# Mutating a nanobody against adenosylcobinamide kinase

The target, adenosylcobinamide kinase from Eubacteriales: MIFITGGQAQGKTEFAYSFFQDKDIAAADGRCSGYGEALEAELILHLECYVLRLMQEGTDPAVFAGELIEKNGGAVVVADEIGCGIVPADAFAREYREKDGRVCQKIAAFSDEVYRVVCGLGSRIK

The starting nanobody (VHH): QVQLVESGGGLVQAEGSLRLSCLVSGDVPRGYTLGWYRQAPGKQREFVARIFPTGSEEYADSVRGRFTISKDNSKKTLYLQMGSLQPEDTAVYYCRLTRGRAYWGQGTQVTVSS

Here is the predicted structure of the unmutated complex.
Amino acid sequence: MIFITGGQAQGKTEFAYSFFQDKDIAAADGRCSGYGEALEAELILHLECYVLRLMQEGTDPAVFAGELIEKNGGAVVVADEIGCGIVPADAFAREYREKDGRVCQKIAAFSDEVYRVVCGLGSRIK
Amino acid sequence: QVQLVESGGGLVQAEGSLRLSCLVSGDVPRGYTLGWYRQAPGKQREFVARIFPTGSEEYADSVRGRFTISKDNSKKTLYLQMGSLQPEDTAVYYCRLTRGRAYWGQGTQVTVSS
């Protein structure tokens, strides 16, 4: 697994596509794609949005992270640092940050490579 | 470390059949996708078929119903059974393995005569 993180609009998606040398790949997008599509994806975008959707449905996001590792451990995974632009809801916003952080730690610990993208530049941090 | 070697290409008449093979060398951890791509002269490389880690298959519309992708895990070999071949199927066929990064073979030539 390759895990790619960074702030919104830092060029993470274009950086992720550089690992494939073309754009004809199976991608899943956490903003709109089903959870099963992520298990059959070469590229997973917006992992933080999958975490948010699972929390809203009352499901533990750590279980989903475990399924990704077990069933699709070769994916390139992209996540925004901190949230999908959440408007402040005190308790929920704190819980989301905590659960997203735990999911990202689990994915990063499993991943062979971890990158942080700033201004279109990927820096390998693992 | 990961190497892909295609074979089985050649010259075949229209409406004929051909079977391509791709030997996967090296020990690759689970969670990879295997696929076939092709490049005709003067065209961009295009997707043909792939098998996901789950075993699900996907085909390009232009080959659906004529081509069958399969794999044999014991032989570490990916196959493409090509039937009802047409001159438009003439291309270099490439094997691809995707696990984080994409790995490509050198290609095998398929030529379909009219």
């Amino acid at each position: 697994m390759i895990f790619i993180t960074g702030g919104q609009a830092q060029g993470k998606t274009e950086f992720a596509y550089s690992f494939f040398q073309d754009k004809d790949i199976a991608a899943a997008d956490g903003r709109c794609s089903g959870y099963g599509e992520a298990l059959e994806a070469e590229l997973i975008l917006h992992l933080e949005c999958y975490v948010l959707r699972l929390m809203q449905e009352g499901t533990d996001p750590a279980v989903f992270a475990g399924e990704l590792i077990e069933k699709n451990g070769g994916a390139v995974v992209v996540a925004d640092e901190i949230g999908c632009g959440i408007v402040p809801a005190d308790a929920f916003a704190r819980e989301y940050r905590e659960k997203d952080g735990r999911v990202c730690q689990k994915i990063a610990a499993f991943s062979d490579e971890v990158y942080r993208v700033v201004c279109g530049l990927g820096s390998r941090i693992k | 470390q990961v190497q892909l070697v295609e074979s089985g290409g050649g010259l075949v008449q229209a409406e004929g059949s051909l079977r391509l093979s791709c030997l996967v060398s090296g020990d690759v951890p689970r969670g990879y996708t295997l696929g076939w791509y092709r490049q005709a002269p003067g065209k961009q490389r295009e997707f043909v078929a792939r098998i996901f880690p789950t075993g699900s298959e996907e085909y390009a519309d232009s080959v659906r119903g004529r081509f069958t992708i399969s794999k044999d895990n014991s032989k570490k070999t990916l196959y493409l059974q090509m039937g009802s071949l047409q001159p438009e199927d003439t291309a270099v066929y490439y094997c691809r393995l995707t696990r984080g990064r994409a790995y490509w073979g050198q290609g095998t030539q398929v030529t379909v005569s009219s």

The site combined acidic target residues (D22, D24, E40, E42, D112, E113) with the helical F19 and F20, the N-terminus and a loop around G74. Numbering runs sequentially along each chain, not by an antibody scheme. All structures and outcomes here were computed, and none was checked experimentally.

## Round 1: G31H/R99N/G100Q

Against the starting design, G31H/R99N/G100Q was predicted to be better and became the running best. In CDR1, H31 traded glycine's backbone hydrogen bond to target G74 for a bond to the target's E70 backbone and packing on K71.

In CDR3, N99 gave up arginine's salt bridge to target D112. Q100 kept its backbone bond to target G74 while packing against M1 and I2 and hydrogen bonding to D112 and the M1 backbone. Replacing glycines with side chains that reached the target probably helped, although no mutation was isolated.

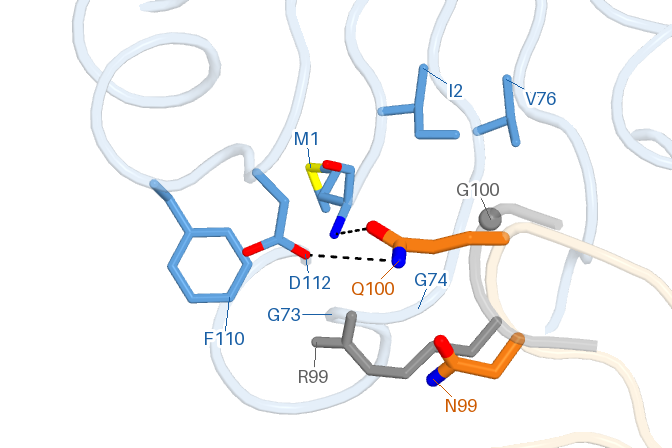
G100Q and R99N near target M1, I2, G74 and D112, with old side chains gray, new ones orange and target residues blue. Each close-up shows one of several predicted models, with close polar atoms joined by dashes; some don't hold up in repeat predictions, and the text doesn't count them.

## Round 2: E57I/T98S/Q100G

For predicted binding, E57I/T98S/Q100G was very harmful, leaving no reliable pose. Binder E57 in CDR2 had made no steady contact, but T98 in CDR3 had packed against target F20 and hydrogen bonded to E42. Removing its methyl group along with the whole Q100 side chain may have stripped too much from CDR3.

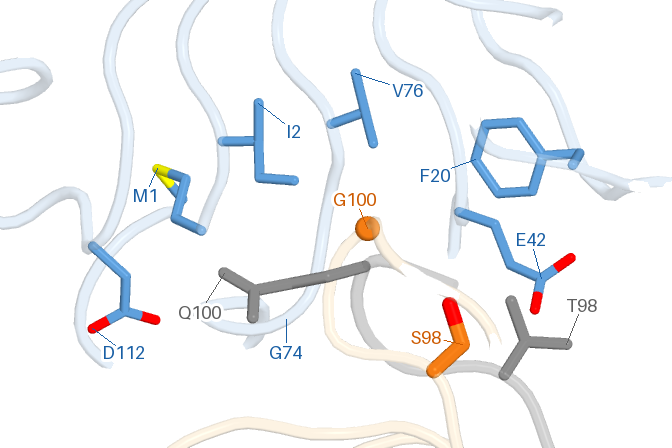
Q100G and T98S beside target M1, I2, F20 and E42.

## Round 3: H31D/R96E/R101E

The computed effect of H31D/R96E/R101E was strongly unfavorable, and the model could not place the binder. The CDR3 arginines had formed salt bridges, R96 with target D22 and E42, and R101 with target E113. Adding acids opposite an acidic surface plausibly turned attraction into repulsion.

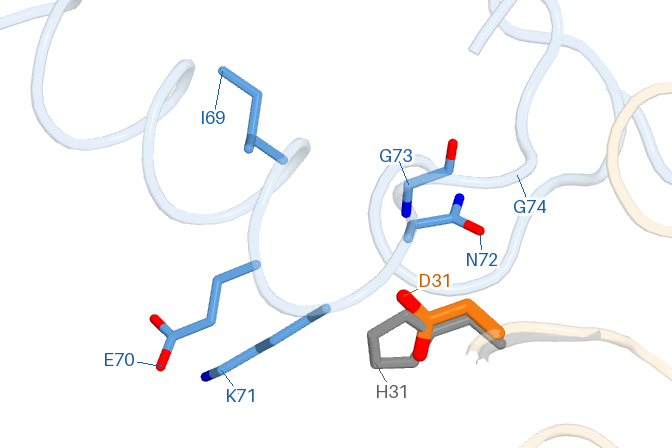
H31D, overlaid on the earlier pose, near target E70 and K71.

## Round 4: T98A

Introduced into the binder, T98A severely compromised predicted affinity, and no dependable pose remained. Alanine lacks the hydroxyl that had bonded to target E42 and offers less surface to F20. This version of the binder apparently relied on those contacts.

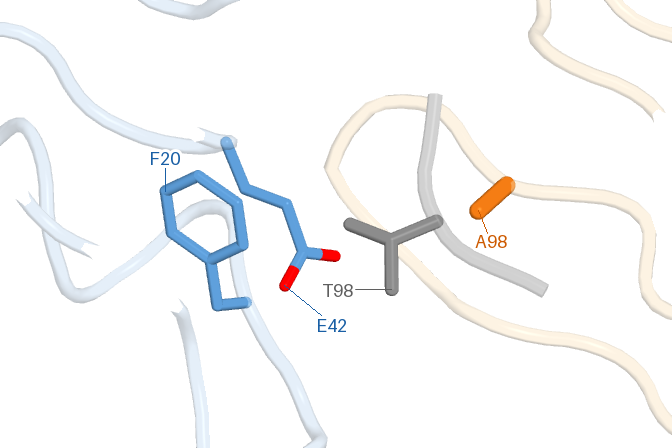
T98A beside target F20 and E42.

## Round 5: T33H/T54S

T33H/T54S came out better than the running best in the prediction and was carried forward. In CDR1, T33 had only packed against target E42, whereas H33 also reached E40 and bonded to its backbone. In CDR2, S54 kept threonine's hydrogen bond to target E40 and added a backbone one, while binder S56 lost its own. A better grip on E40 was the likely gain, from either mutation or both.

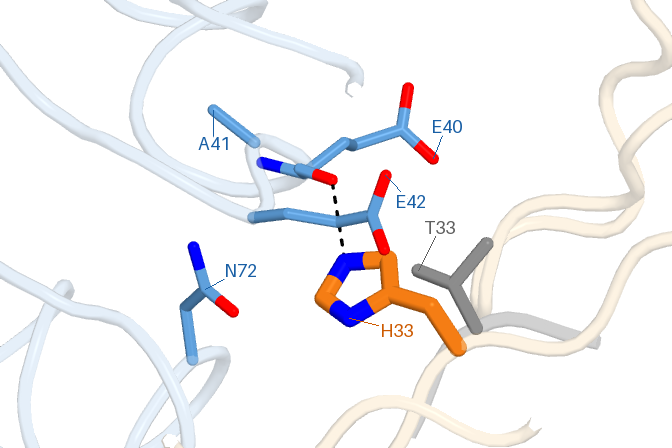
T33H beside target E40, A41 and E42.

## Round 6: S56F/Q100R

For modelled binding, S56F/Q100R was highly damaging, with no convincing pose. Binder S56 no longer had a steady partner, while Q100 had fitted among target M1, I2, G74 and D112. Arginine may have been too long there despite its suitable charge, though the bulky F56 could also have contributed.

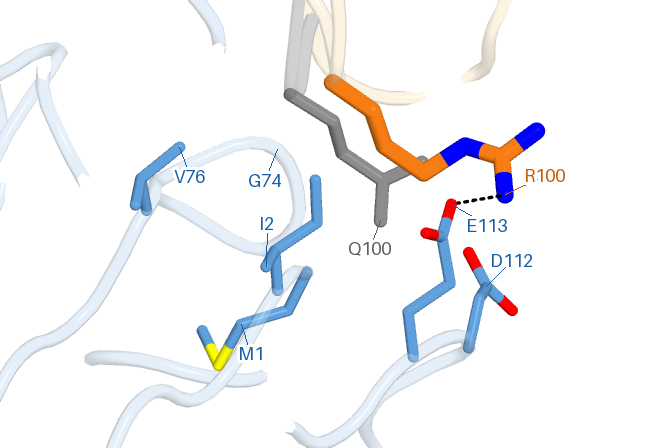
Q100R near target M1, I2, G74 and D112.

## Round 7: T98S/R101N

The predicted effect of T98S/R101N was very unfavorable, and the pose became uncertain. Binder R101 had lain against target F19 and paired with E113, which the short, neutral asparagine would struggle to reproduce. The contribution of T98S, facing target F20 and E42, could not be separated.

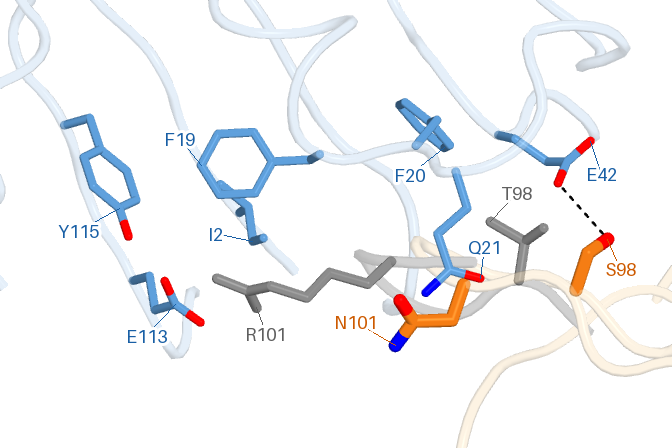
R101N and T98S near target F19, F20, E42 and E113.

## Round 8: T98N/Q100I

With T98N/Q100I, expected affinity fell sharply and no trustworthy pose emerged. Isoleucine could not make glutamine's side-chain hydrogen bonds to target M1 and D112, and asparagine may have fitted poorly between target F20 and E42.

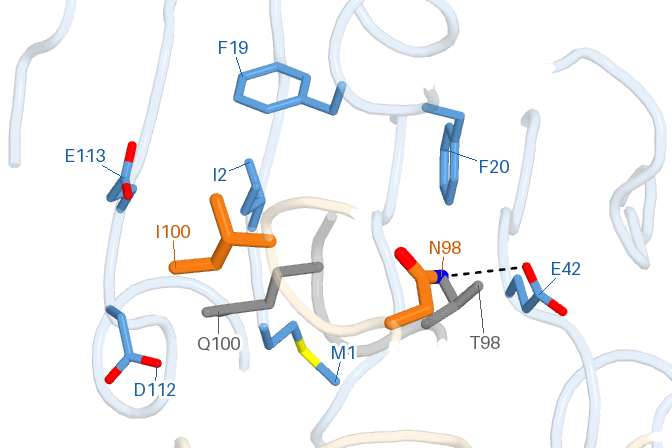
Q100I and T98N near target M1, I2, F20, E42 and D112.

## Round 9: T98A

This time, T98A was predicted to be better than the running best and was kept. A98 lost the hydrogen bond to target E42 and the F20 contact but still packed against E42, while binder H33 gained packing on target A41.

The only difference from round 4 was T33H/T54S. With those residues holding target E40, the threonine perhaps became dispensable, and a smaller side chain may have let H33 settle closer.

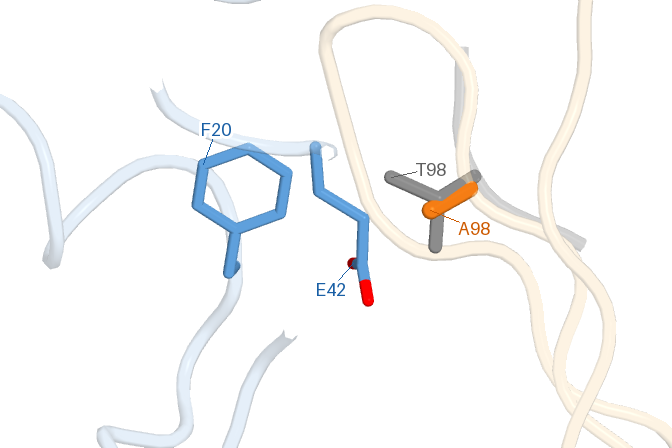
T98A next to target F20 and E42.

## Round 10: E57I/E58K

For computed binding, E57I/E58K was very harmful, and the binder had no settled placement. Neither CDR2 glutamate had touched the target steadily, so the contacts did not explain this.

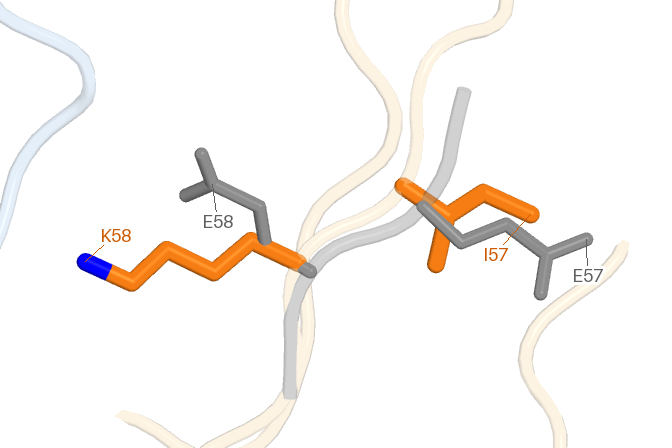
E58K and E57I overlaid on the earlier pose, with no target residue close enough to draw.

## Round 11: P29G/F52G/E57I

The predicted effect of P29G/F52G/E57I was roughly neutral, so the running best stayed. Binder positions 29 (CDR1) and 57 had no steady contact before or after. F52 in CDR2 had packed against target A26 and E40, whereas glycine only grazed E40. New contacts, including binder R50 to target E42 and binder S56 to target E40, may have compensated.

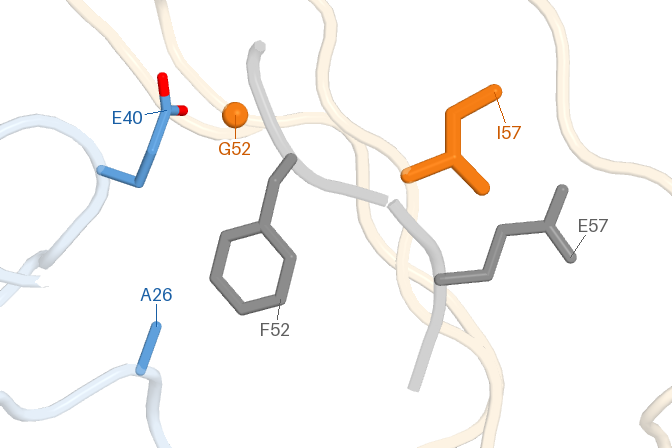
F52G and E57I, with target A26 and E40.

## Round 12: P29G/E57I

Introduced without F52G, P29G/E57I left predicted affinity about the same and was not kept. Neither position engaged the target, although contacts shifted around target D24 and E42. E57I was thus tolerated here, which pointed to E58K, or the pairing, as the problem in round 10.

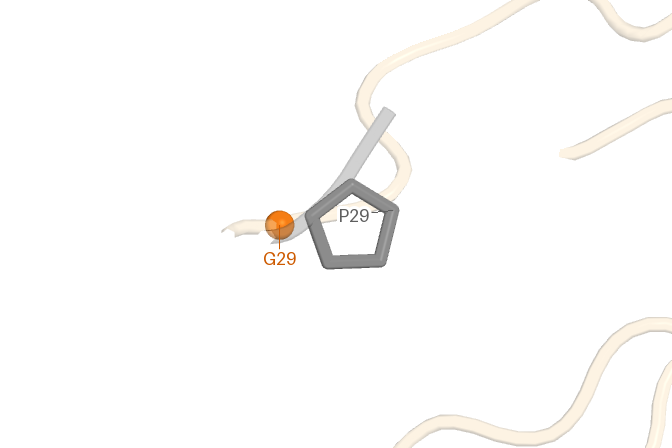
P29G, with no target residue close enough to draw.

## Round 13: R50F/A98S/A102Y

Compared with the running best, R50F/A98S/A102Y was predicted to be far worse, with no credible pose. R50 in CDR2 had bonded to target D24 through both a salt bridge and a backbone hydrogen bond, and phenylalanine could supply neither. The larger S98 and Y102 may also have crowded CDR3 against target E42 and F20.

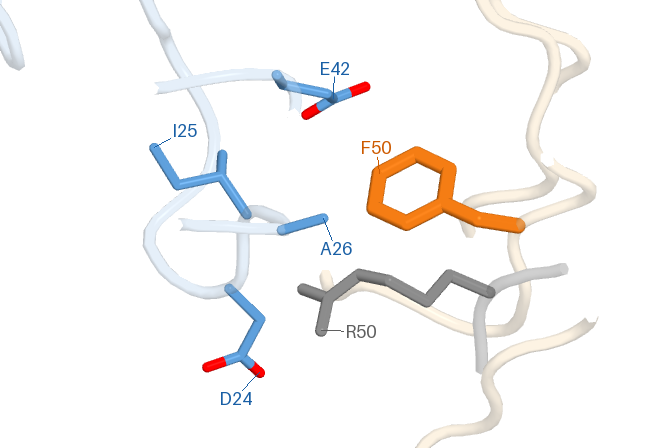
R50F near target D24, I25, A26 and E42.

## Round 14: F52G

For predicted binding, F52G alone was harmful. The ring's packing on target A26 and E40 largely vanished, and binder H31 lost a bond to the target's G73 backbone. Binder R50 and S56 gained the same contacts as in round 11, so those could not fully explain that neutral result. The ring seemed useful, depending on background.

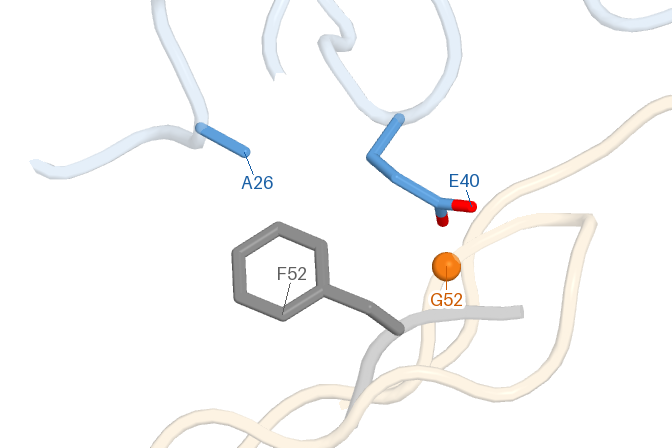
F52G beside target A26 and E40.

## Round 15: R50Y/S54D/R101S

The modelled effect of R50Y/S54D/R101S was strongly unfavorable, and no clear pose survived. It removed the arginines paired with target D24 and E113 and put an acid beside target E40. Any of these could have spoiled the charge match.

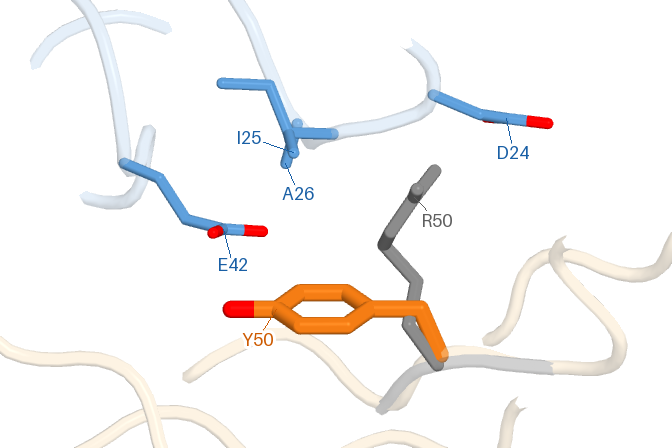
R50Y, overlaid on the earlier pose, near target D24, I25 and E42.

## Round 16: N99D

Introduced into the binder, N99D greatly reduced predicted affinity. Both residues only brushed target G74, but binder H31 lost its contacts with target G73, and binder H33 its packing on target A41. Repulsion from target D112, the original R99's partner, was a plausible cause.

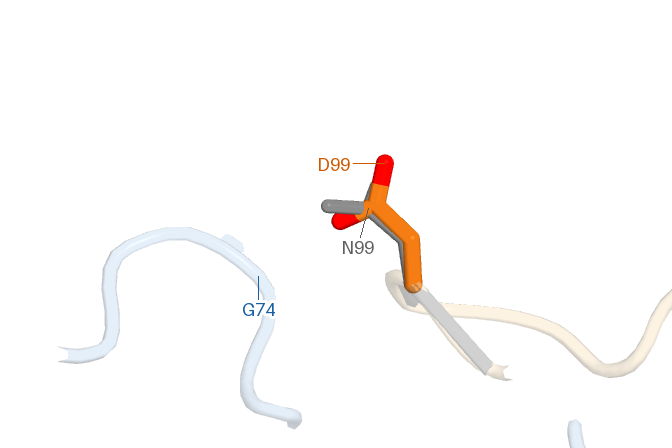
N99D beside target G74.

## Round 17: P53R/S54A/R96Y

Against the running best, P53R/S54A/R96Y was computed to be much worse, without a reliable pose. P53 in CDR2 had packed against target E40, and S54 had hydrogen bonded to it. Losing the proline's rigidity, the serine's hydroxyl or R96's salt bridge to target E42 could each have mattered.

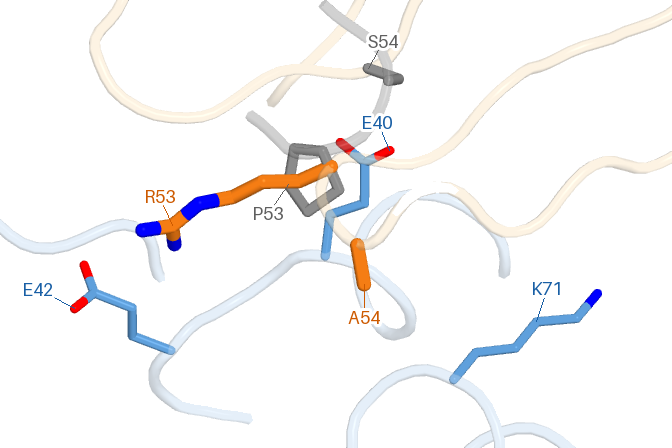
P53R and S54A near target E40, E42 and K71.

## Round 18: R96H/R101N

For expected binding, R96H/R101N was very detrimental, and the pose was again unresolved. Both replacements were shorter and largely uncharged, which probably cost the salt bridges to target E42 and E113.

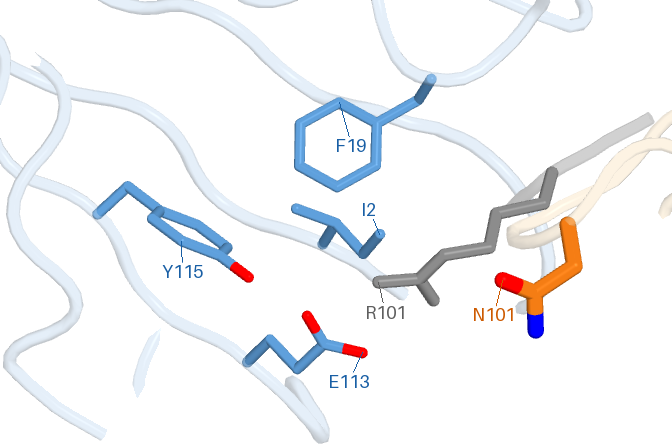
R101N, overlaid on the earlier pose, near target F19, E113 and Y115.

## What this target wants

The best design came from round 9 and carried G31H/T33H/T54S/T98A/R99N/G100Q. It was predicted to be far better than the start, with a confidently modelled interface.

Its sequence: QVQLVESGGGLVQAEGSLRLSCLVSGDVPRHYHLGWYRQAPGKQREFVARIFPSGSEEYADSVRGRFTISKDNSKKTLYLQMGSLQPEDTAVYYCRLANQRAYWGQGTQVTVSS

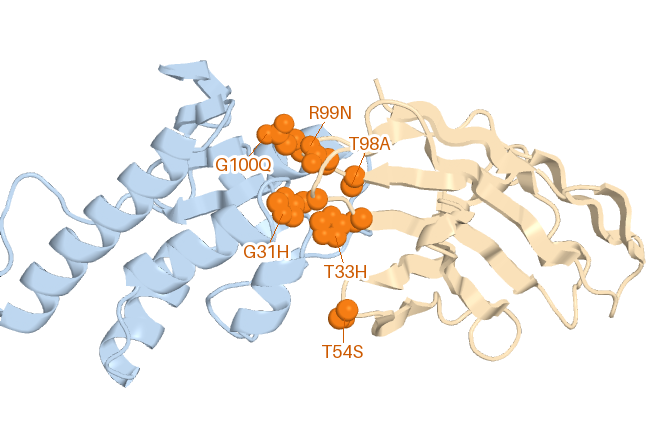
The final complex, with the target pale blue, the binder pale orange and side chains that differ from the start as orange spheres.

The predictions favored arginines at binder positions 50, 96 and 101, facing target D24, E42 and E113. Every variant that replaced one fared badly, though always alongside other mutations. They also favored side chains that both pack and hydrogen bond: H31 by target E70 to G73, H33 by target E40 to E42, and Q100 at the target's N-terminus and D112.

Around target E40, the preferred binder residues were an aromatic at 52, proline at 53 and a small hydroxyl at 54. Binder A102 rested on target F20, and framework Y37 and F47 met target D24. Alanine suited binder position 98 only once H33 and S54 were present.

The predictions argued against new acids facing this site, most directly at binder position 99, and against replacing Q100. They also showed that a mutation rejected in one background can be worth retesting in another.